# Nanobody swaps against a bacterial ABM domain-containing protein

The target is an ABM domain-containing protein from bacteria.

Target sequence: MVGCSQSYVVNGAGYLLQYTSTMSYIVHVTAVVKGDLERIEALINDYRYNCLQNQPGMKSFFVCRSLDQPNVFLYTQVFKDADAHKVHIEGDDPKTFFAKMEAENFHFQGRWMAGQEIDSVPSGHLLN

Starting nanobody, numbered sequentially rather than by an antibody scheme: QVQLVESGGGLVQPGRSLRLSCAASGYDNNFIYAAWYRQAPGKQRELVASILIGGSTNYADSVKGRFTISRDNGKNTVYLQMNSLKPEDTAVYYCNVEIRGYWGQGTQVTVSS

All structures and outcomes here are computed predictions, and none has been tested by experiment.

## CDR2 and the centre of CDR3

The Thr57→Asp variant, modelled with the target, appears to be a far weaker binder than the starting design. The binder's Thr57, in CDR2, only grazes target Lys95, yet with aspartate there the nanobody has no reliable placement. So marginal a contact does not explain so large a drop.

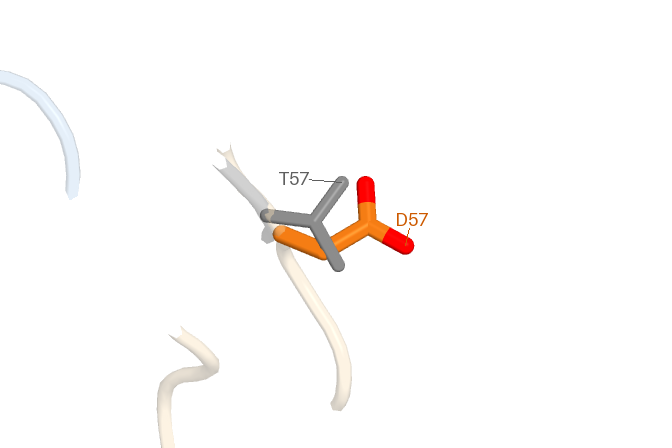
Thr57→Asp, with the old side chain gray and the new one orange; target residues, blue in close-ups, are too distant to appear here. The close-ups each come from a single predicted structure, whose polar contacts are dashed; only those that persist from model to model count as bonds in the text.

Ile99→Arg is expected to weaken binding severely. In CDR3, Ile99 rests against target Phe98, Met101 and Phe108, and its backbone hydrogen-bonds to that of Phe108. The arginine variant gives no trustworthy complex, plausibly because this greasy patch cannot compensate for burying a long, charged side chain.

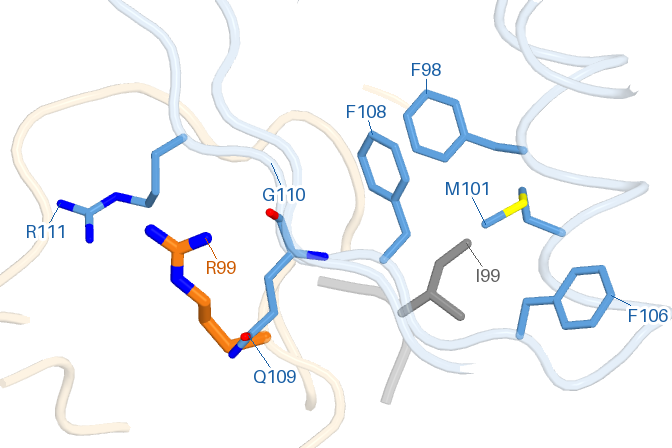
Ile99→Arg laid onto the earlier design's pose, with target Phe98, Met101, Phe108 and their neighbours.

On this prediction, Ser50→Gln would make binding much weaker. Ser50 of CDR2 hydrogen-bonds to target Glu102, as do the binder's Tyr33 and Asn58. Glutamine can also donate a hydrogen bond, but it may be too long for this cluster, and the docking becomes uncertain. The starting design remains the running best.

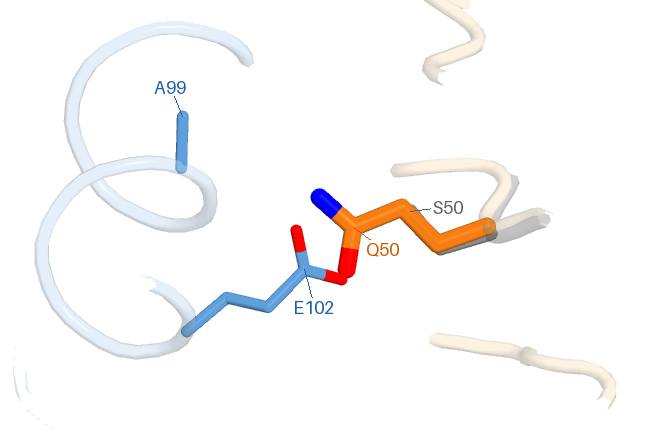
Ser50→Gln superimposed on the earlier design's pose, beside target Ala99 and Glu102.

## CDR3 along the target's loop and strand

Arg100→Asn probably improves binding, according to the model. The binder's Arg100 lies against target Asn105 and hydrogen-bonds to it, while its backbone bonds to target His107. Asparagine keeps those bonds, adds others to the target backbone at Asn105 and Phe106, and shifts its packing to His107. A short amide seems better matched to this loop's backbone than a long, flexible cation. The swap is carried forward.

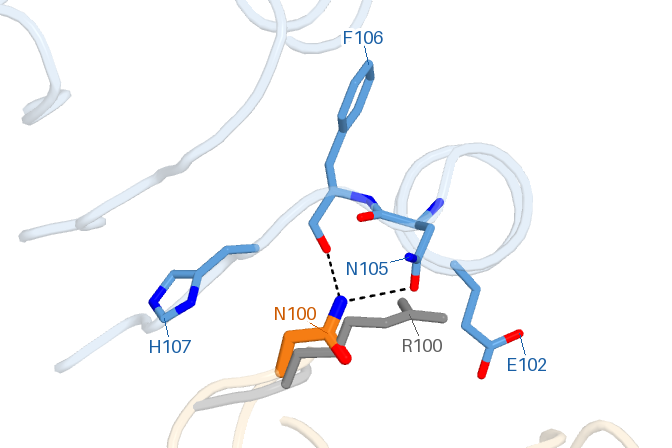
Arg100→Asn with target Glu102, Asn105, Phe106 and His107.

Modelled in the complex, the Ile99→Val variant looks like a stronger binder than the running best. Valine retains the packing against target Phe98 and Phe108 and the backbone pairing with Phe108. It loses touch with target Met101 here, and the binder's Asn100 gives up its bond to the backbone of target Asn105. Lost contacts hardly explain a gain, though a smaller branched hydrophobe may seat more easily. Val99 joins Asn100 in the running best.

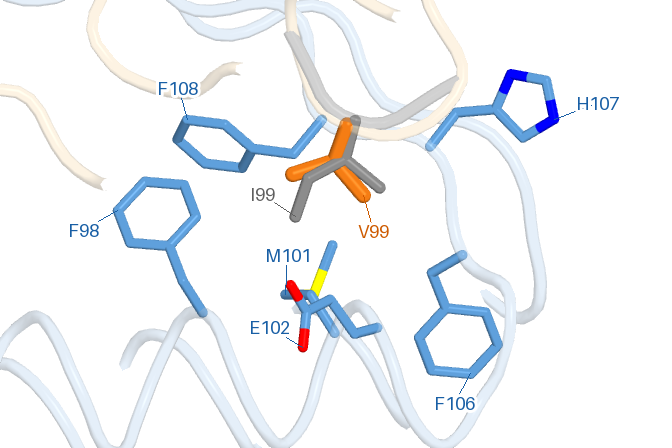
Ile99→Val with target Phe98, Met101, Phe108 and nearby residues.

## The CDR1 edge and the contacts with helix and loop

Gly26→Ser is expected to weaken binding. Gly26 of CDR1 just brushes target Arg111, and serine makes no lasting contact at all. Nearby, the binder's Asp28 gains a salt bridge to Arg111, but its Tyr27 no longer lies against that arginine and its Asn29 stops packing against target Trp112. Glycine may permit a loop shape that is worth more than the new salt bridge.

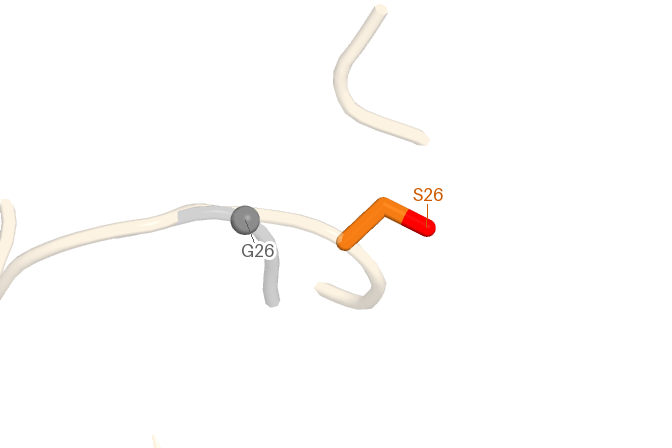
Gly26→Ser, with no target residue near enough to draw.

As computed, Gly54→Ser + Asn58→Ser would make binding far weaker. In CDR2, Gly54 sits at the fringe of target Ile89 and Glu90, and Asn58 hydrogen-bonds to target Glu102. The variant has no dependable pose. A side chain at 54 could strain the turn, or serine at 58 could fall short of the glutamate, but the effects cannot be separated.

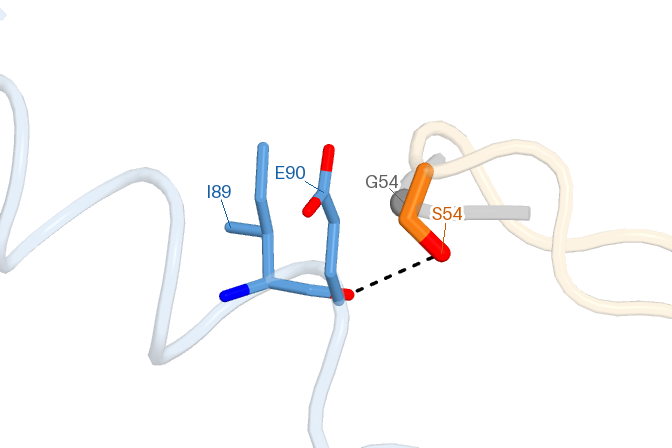
Gly54→Ser beside target Ile89 and Glu90.

Thr57→Tyr + Asn100→Ile probably impairs binding greatly, going by the prediction. The binder's Thr57 has only its glancing contact with target Lys95, whereas Asn100 hydrogen-bonds to target Asn105, Phe106 and His107. No convincing complex emerges after the swaps. Isoleucine cannot make the amide's bonds, but position 57 has already proved sensitive on its own, so either change could be responsible.

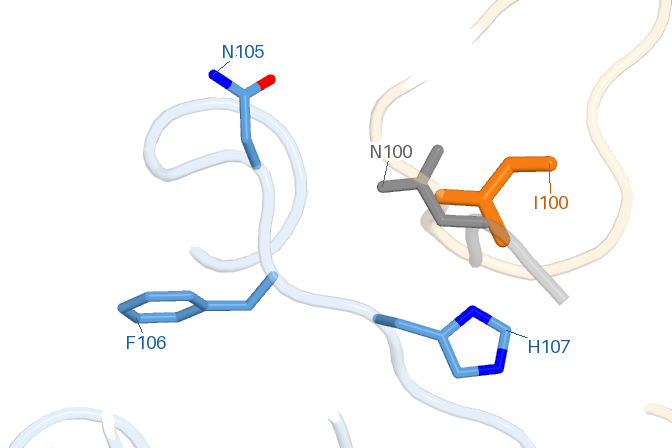
Asn100→Ile with target Asn105, Phe106 and His107.

The modelled Tyr33→Asn variant is seemingly a much weaker binder. Tyr33 of CDR1 lays its ring against target Phe98 and Glu102 and hydrogen-bonds to the glutamate. With asparagine, the nanobody's position is unresolved. The small amide presumably lacks both the surface to cover the phenylalanine and the reach to meet the carboxylate. The running best still carries just Val99 and Asn100 as changes.

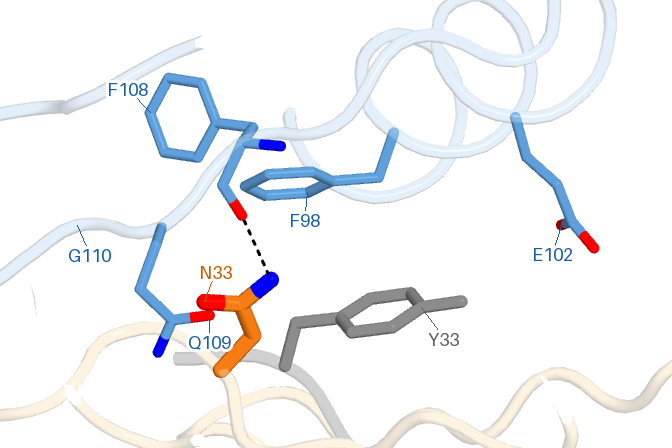
Tyr33→Asn with target Phe98, Glu102, Phe108, Gln109 and Gly110.

## The target strand from Gln109 to Trp112

Asn30→Pro is expected to improve binding. The binder's Asn30 engages target Trp112 only through a backbone hydrogen bond. Proline preserves that bond and also packs against the tryptophan. Its nonpolar ring is a good partner for an aromatic side chain and may steady CDR1 as well. Pro30 enters the running best.

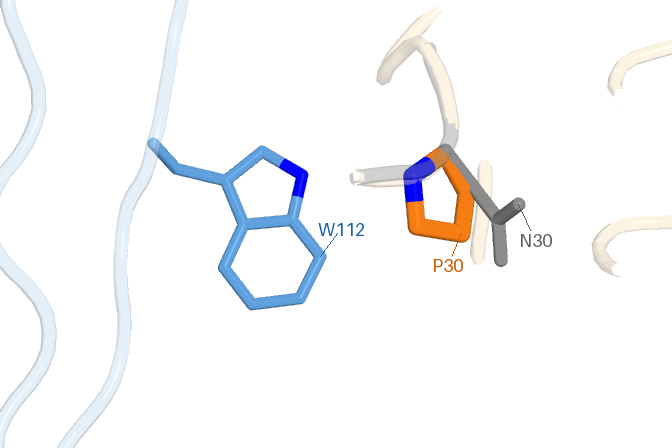
Asn30→Pro next to target Trp112.

On this prediction, Glu98→Asn would make binding far weaker. Either side chain at this CDR3 position lies against target Gln109 and hydrogen-bonds to the backbone of target Gly110. The visible loss is elsewhere, in the bond from the binder's Tyr102 to Gln109. That seems little for such a drop, so glutamate's length or charge may matter in ways the contacts do not show.

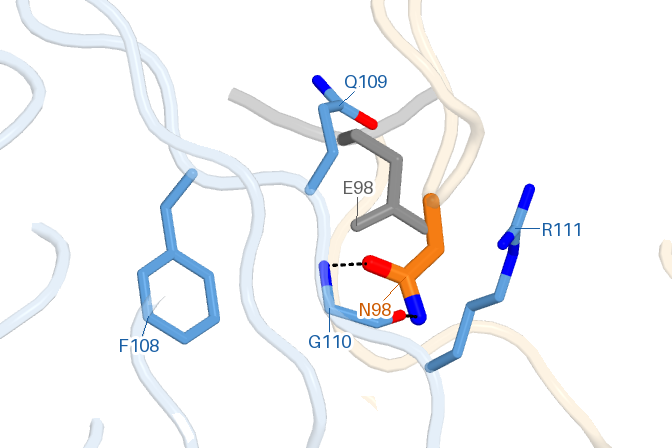
Glu98→Asn with target Phe108, Gln109, Gly110 and Arg111.

Ile53→Leu probably makes little difference to modelled binding. Both isomers, in CDR2, nestle against target Ile89 and Trp112, which suggests that hydrophobic bulk matters more here than where the chain branches. The running best keeps Ile53.

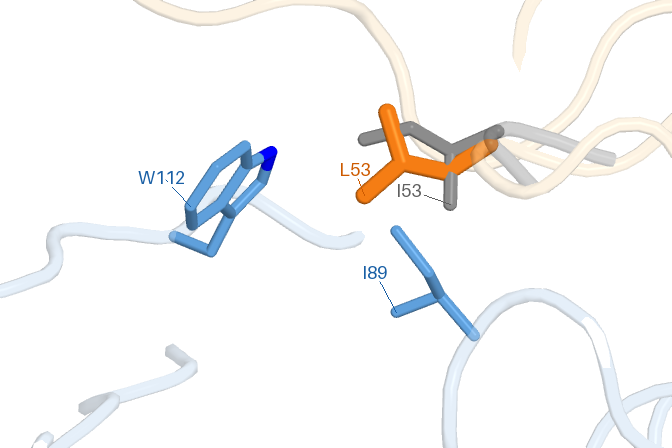
Ile53→Leu with target Ile89 and Trp112.

## The flanks of the binding loops

The Ala34→Met + Gly101→Thr variant, modelled on the target, appears to be a stronger binder. Binder position 34 has no persistent target contact as either alanine or methionine. In CDR3, Gly101 skims target His107 and Gln109, and threonine extends that light touch to Phe108.

The clearer changes involve other binder residues: Tyr27 gains a hydrogen bond to the backbone of target Trp112, Tyr102 gains one to target Arg111, and framework Leu47 recovers the packing against target Glu102 seen in the starting design. The effect may therefore be indirect, through how the loops sit. Neither swap can take the credit alone, and both are carried forward.

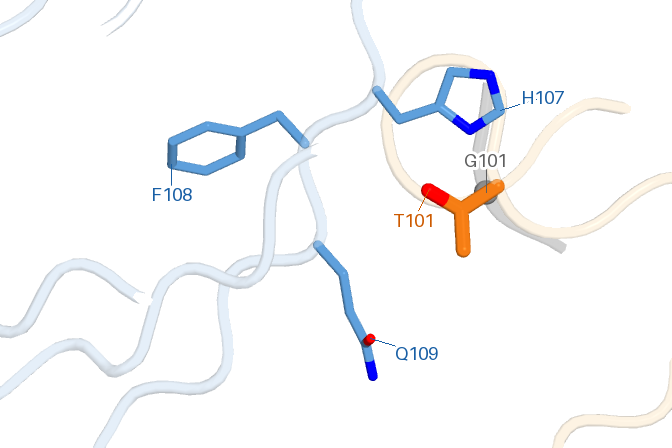
Gly101→Thr with target His107, Phe108 and Gln109.

Asn29→Ser is expected to weaken binding. Asn29 of CDR1 both leans on target Trp112 and hydrogen-bonds to its backbone. Serine keeps the packing but loses the bond, most likely because it is too short to span the gap.

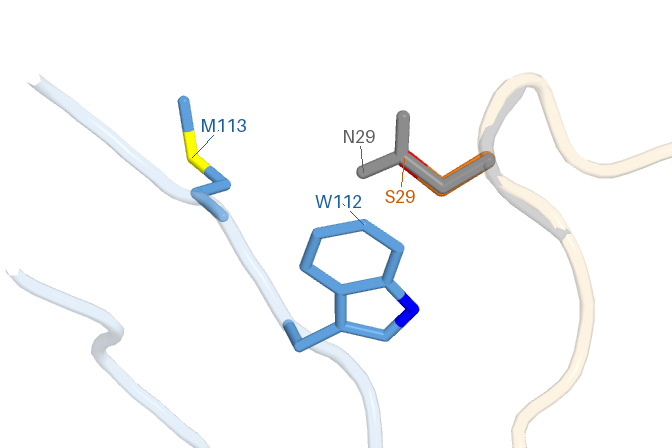
Asn29→Ser beside target Trp112 and Met113.

By this calculation, Leu52→Met + Gly54→Arg would make binding much weaker. Leu52 of CDR2 covers target Pro94 and Phe98, while Gly54 lightly meets target Ile89 and Glu90. The variant cannot be placed with any certainty. Arginine might crowd the helix, or methionine might fit less snugly than leucine. Both variants that replace Gly54 fare badly, but each includes another swap, so a need for glycine remains an inference.

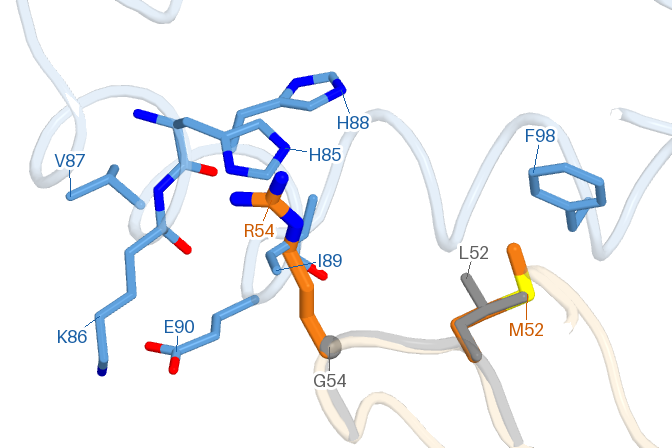
Leu52→Met + Gly54→Arg laid onto the earlier design's pose, with target His85 through Glu90 and Phe98.

## The whole interface

The best design overall combines Asn30→Pro + Ala34→Met + Ile99→Val + Arg100→Asn + Gly101→Thr. It is predicted to bind far better than the starting nanobody, and its interface is modelled with confidence.

Final sequence: QVQLVESGGGLVQPGRSLRLSCAASGYDNPFIYMAWYRQAPGKQRELVASILIGGSTNYADSVKGRFTISRDNGKNTVYLQMNSLKPEDTAVYYCNVEVNTYWGQGTQVTVSS

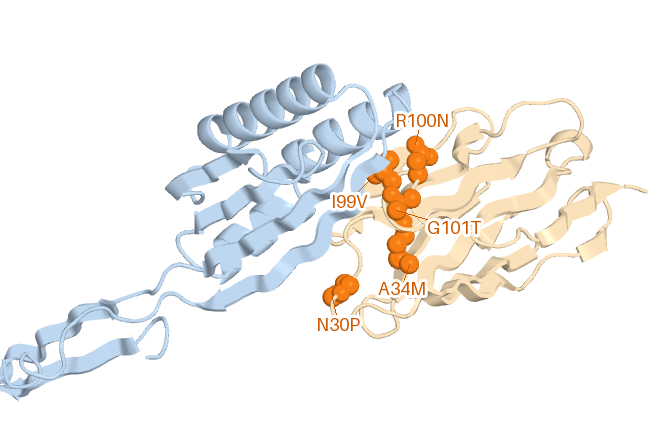
The final complex, with the target pale blue, the binder pale orange and the side chains that differ from the start as orange spheres.

Along the target's strand and adjoining loop, the predictions favor compact packing combined with hydrogen bonds to the backbone. Binder position 99 suits a small hydrophobe: valine pairs with the backbone of target Phe108 and, in the final complex, touches target Phe98, Met101 and Phe108. Position 100 suits a short amide facing the loop, and position 98 does better as glutamate than as asparagine. Around target Trp112, the favored binder residues are Asn29 for its hydrogen bond, Pro30 for its ring, and either isoleucine or leucine at 53. Met34 and Thr101 are supported only as a pair.

On the helical side, the predictions favor covering target Phe98 with the binder's Ile32, Tyr33 and Leu52, and surrounding target Glu102 with hydrogen-bond donors from Tyr33, Ser50 and Asn58. They argue against arginine at binder position 99, a longer side chain at 50, and shorter ones at 29 or 33. They also favor leaving the binder's Gly26, Thr57 and, less certainly, Gly54 alone, even though these residues scarcely meet the target.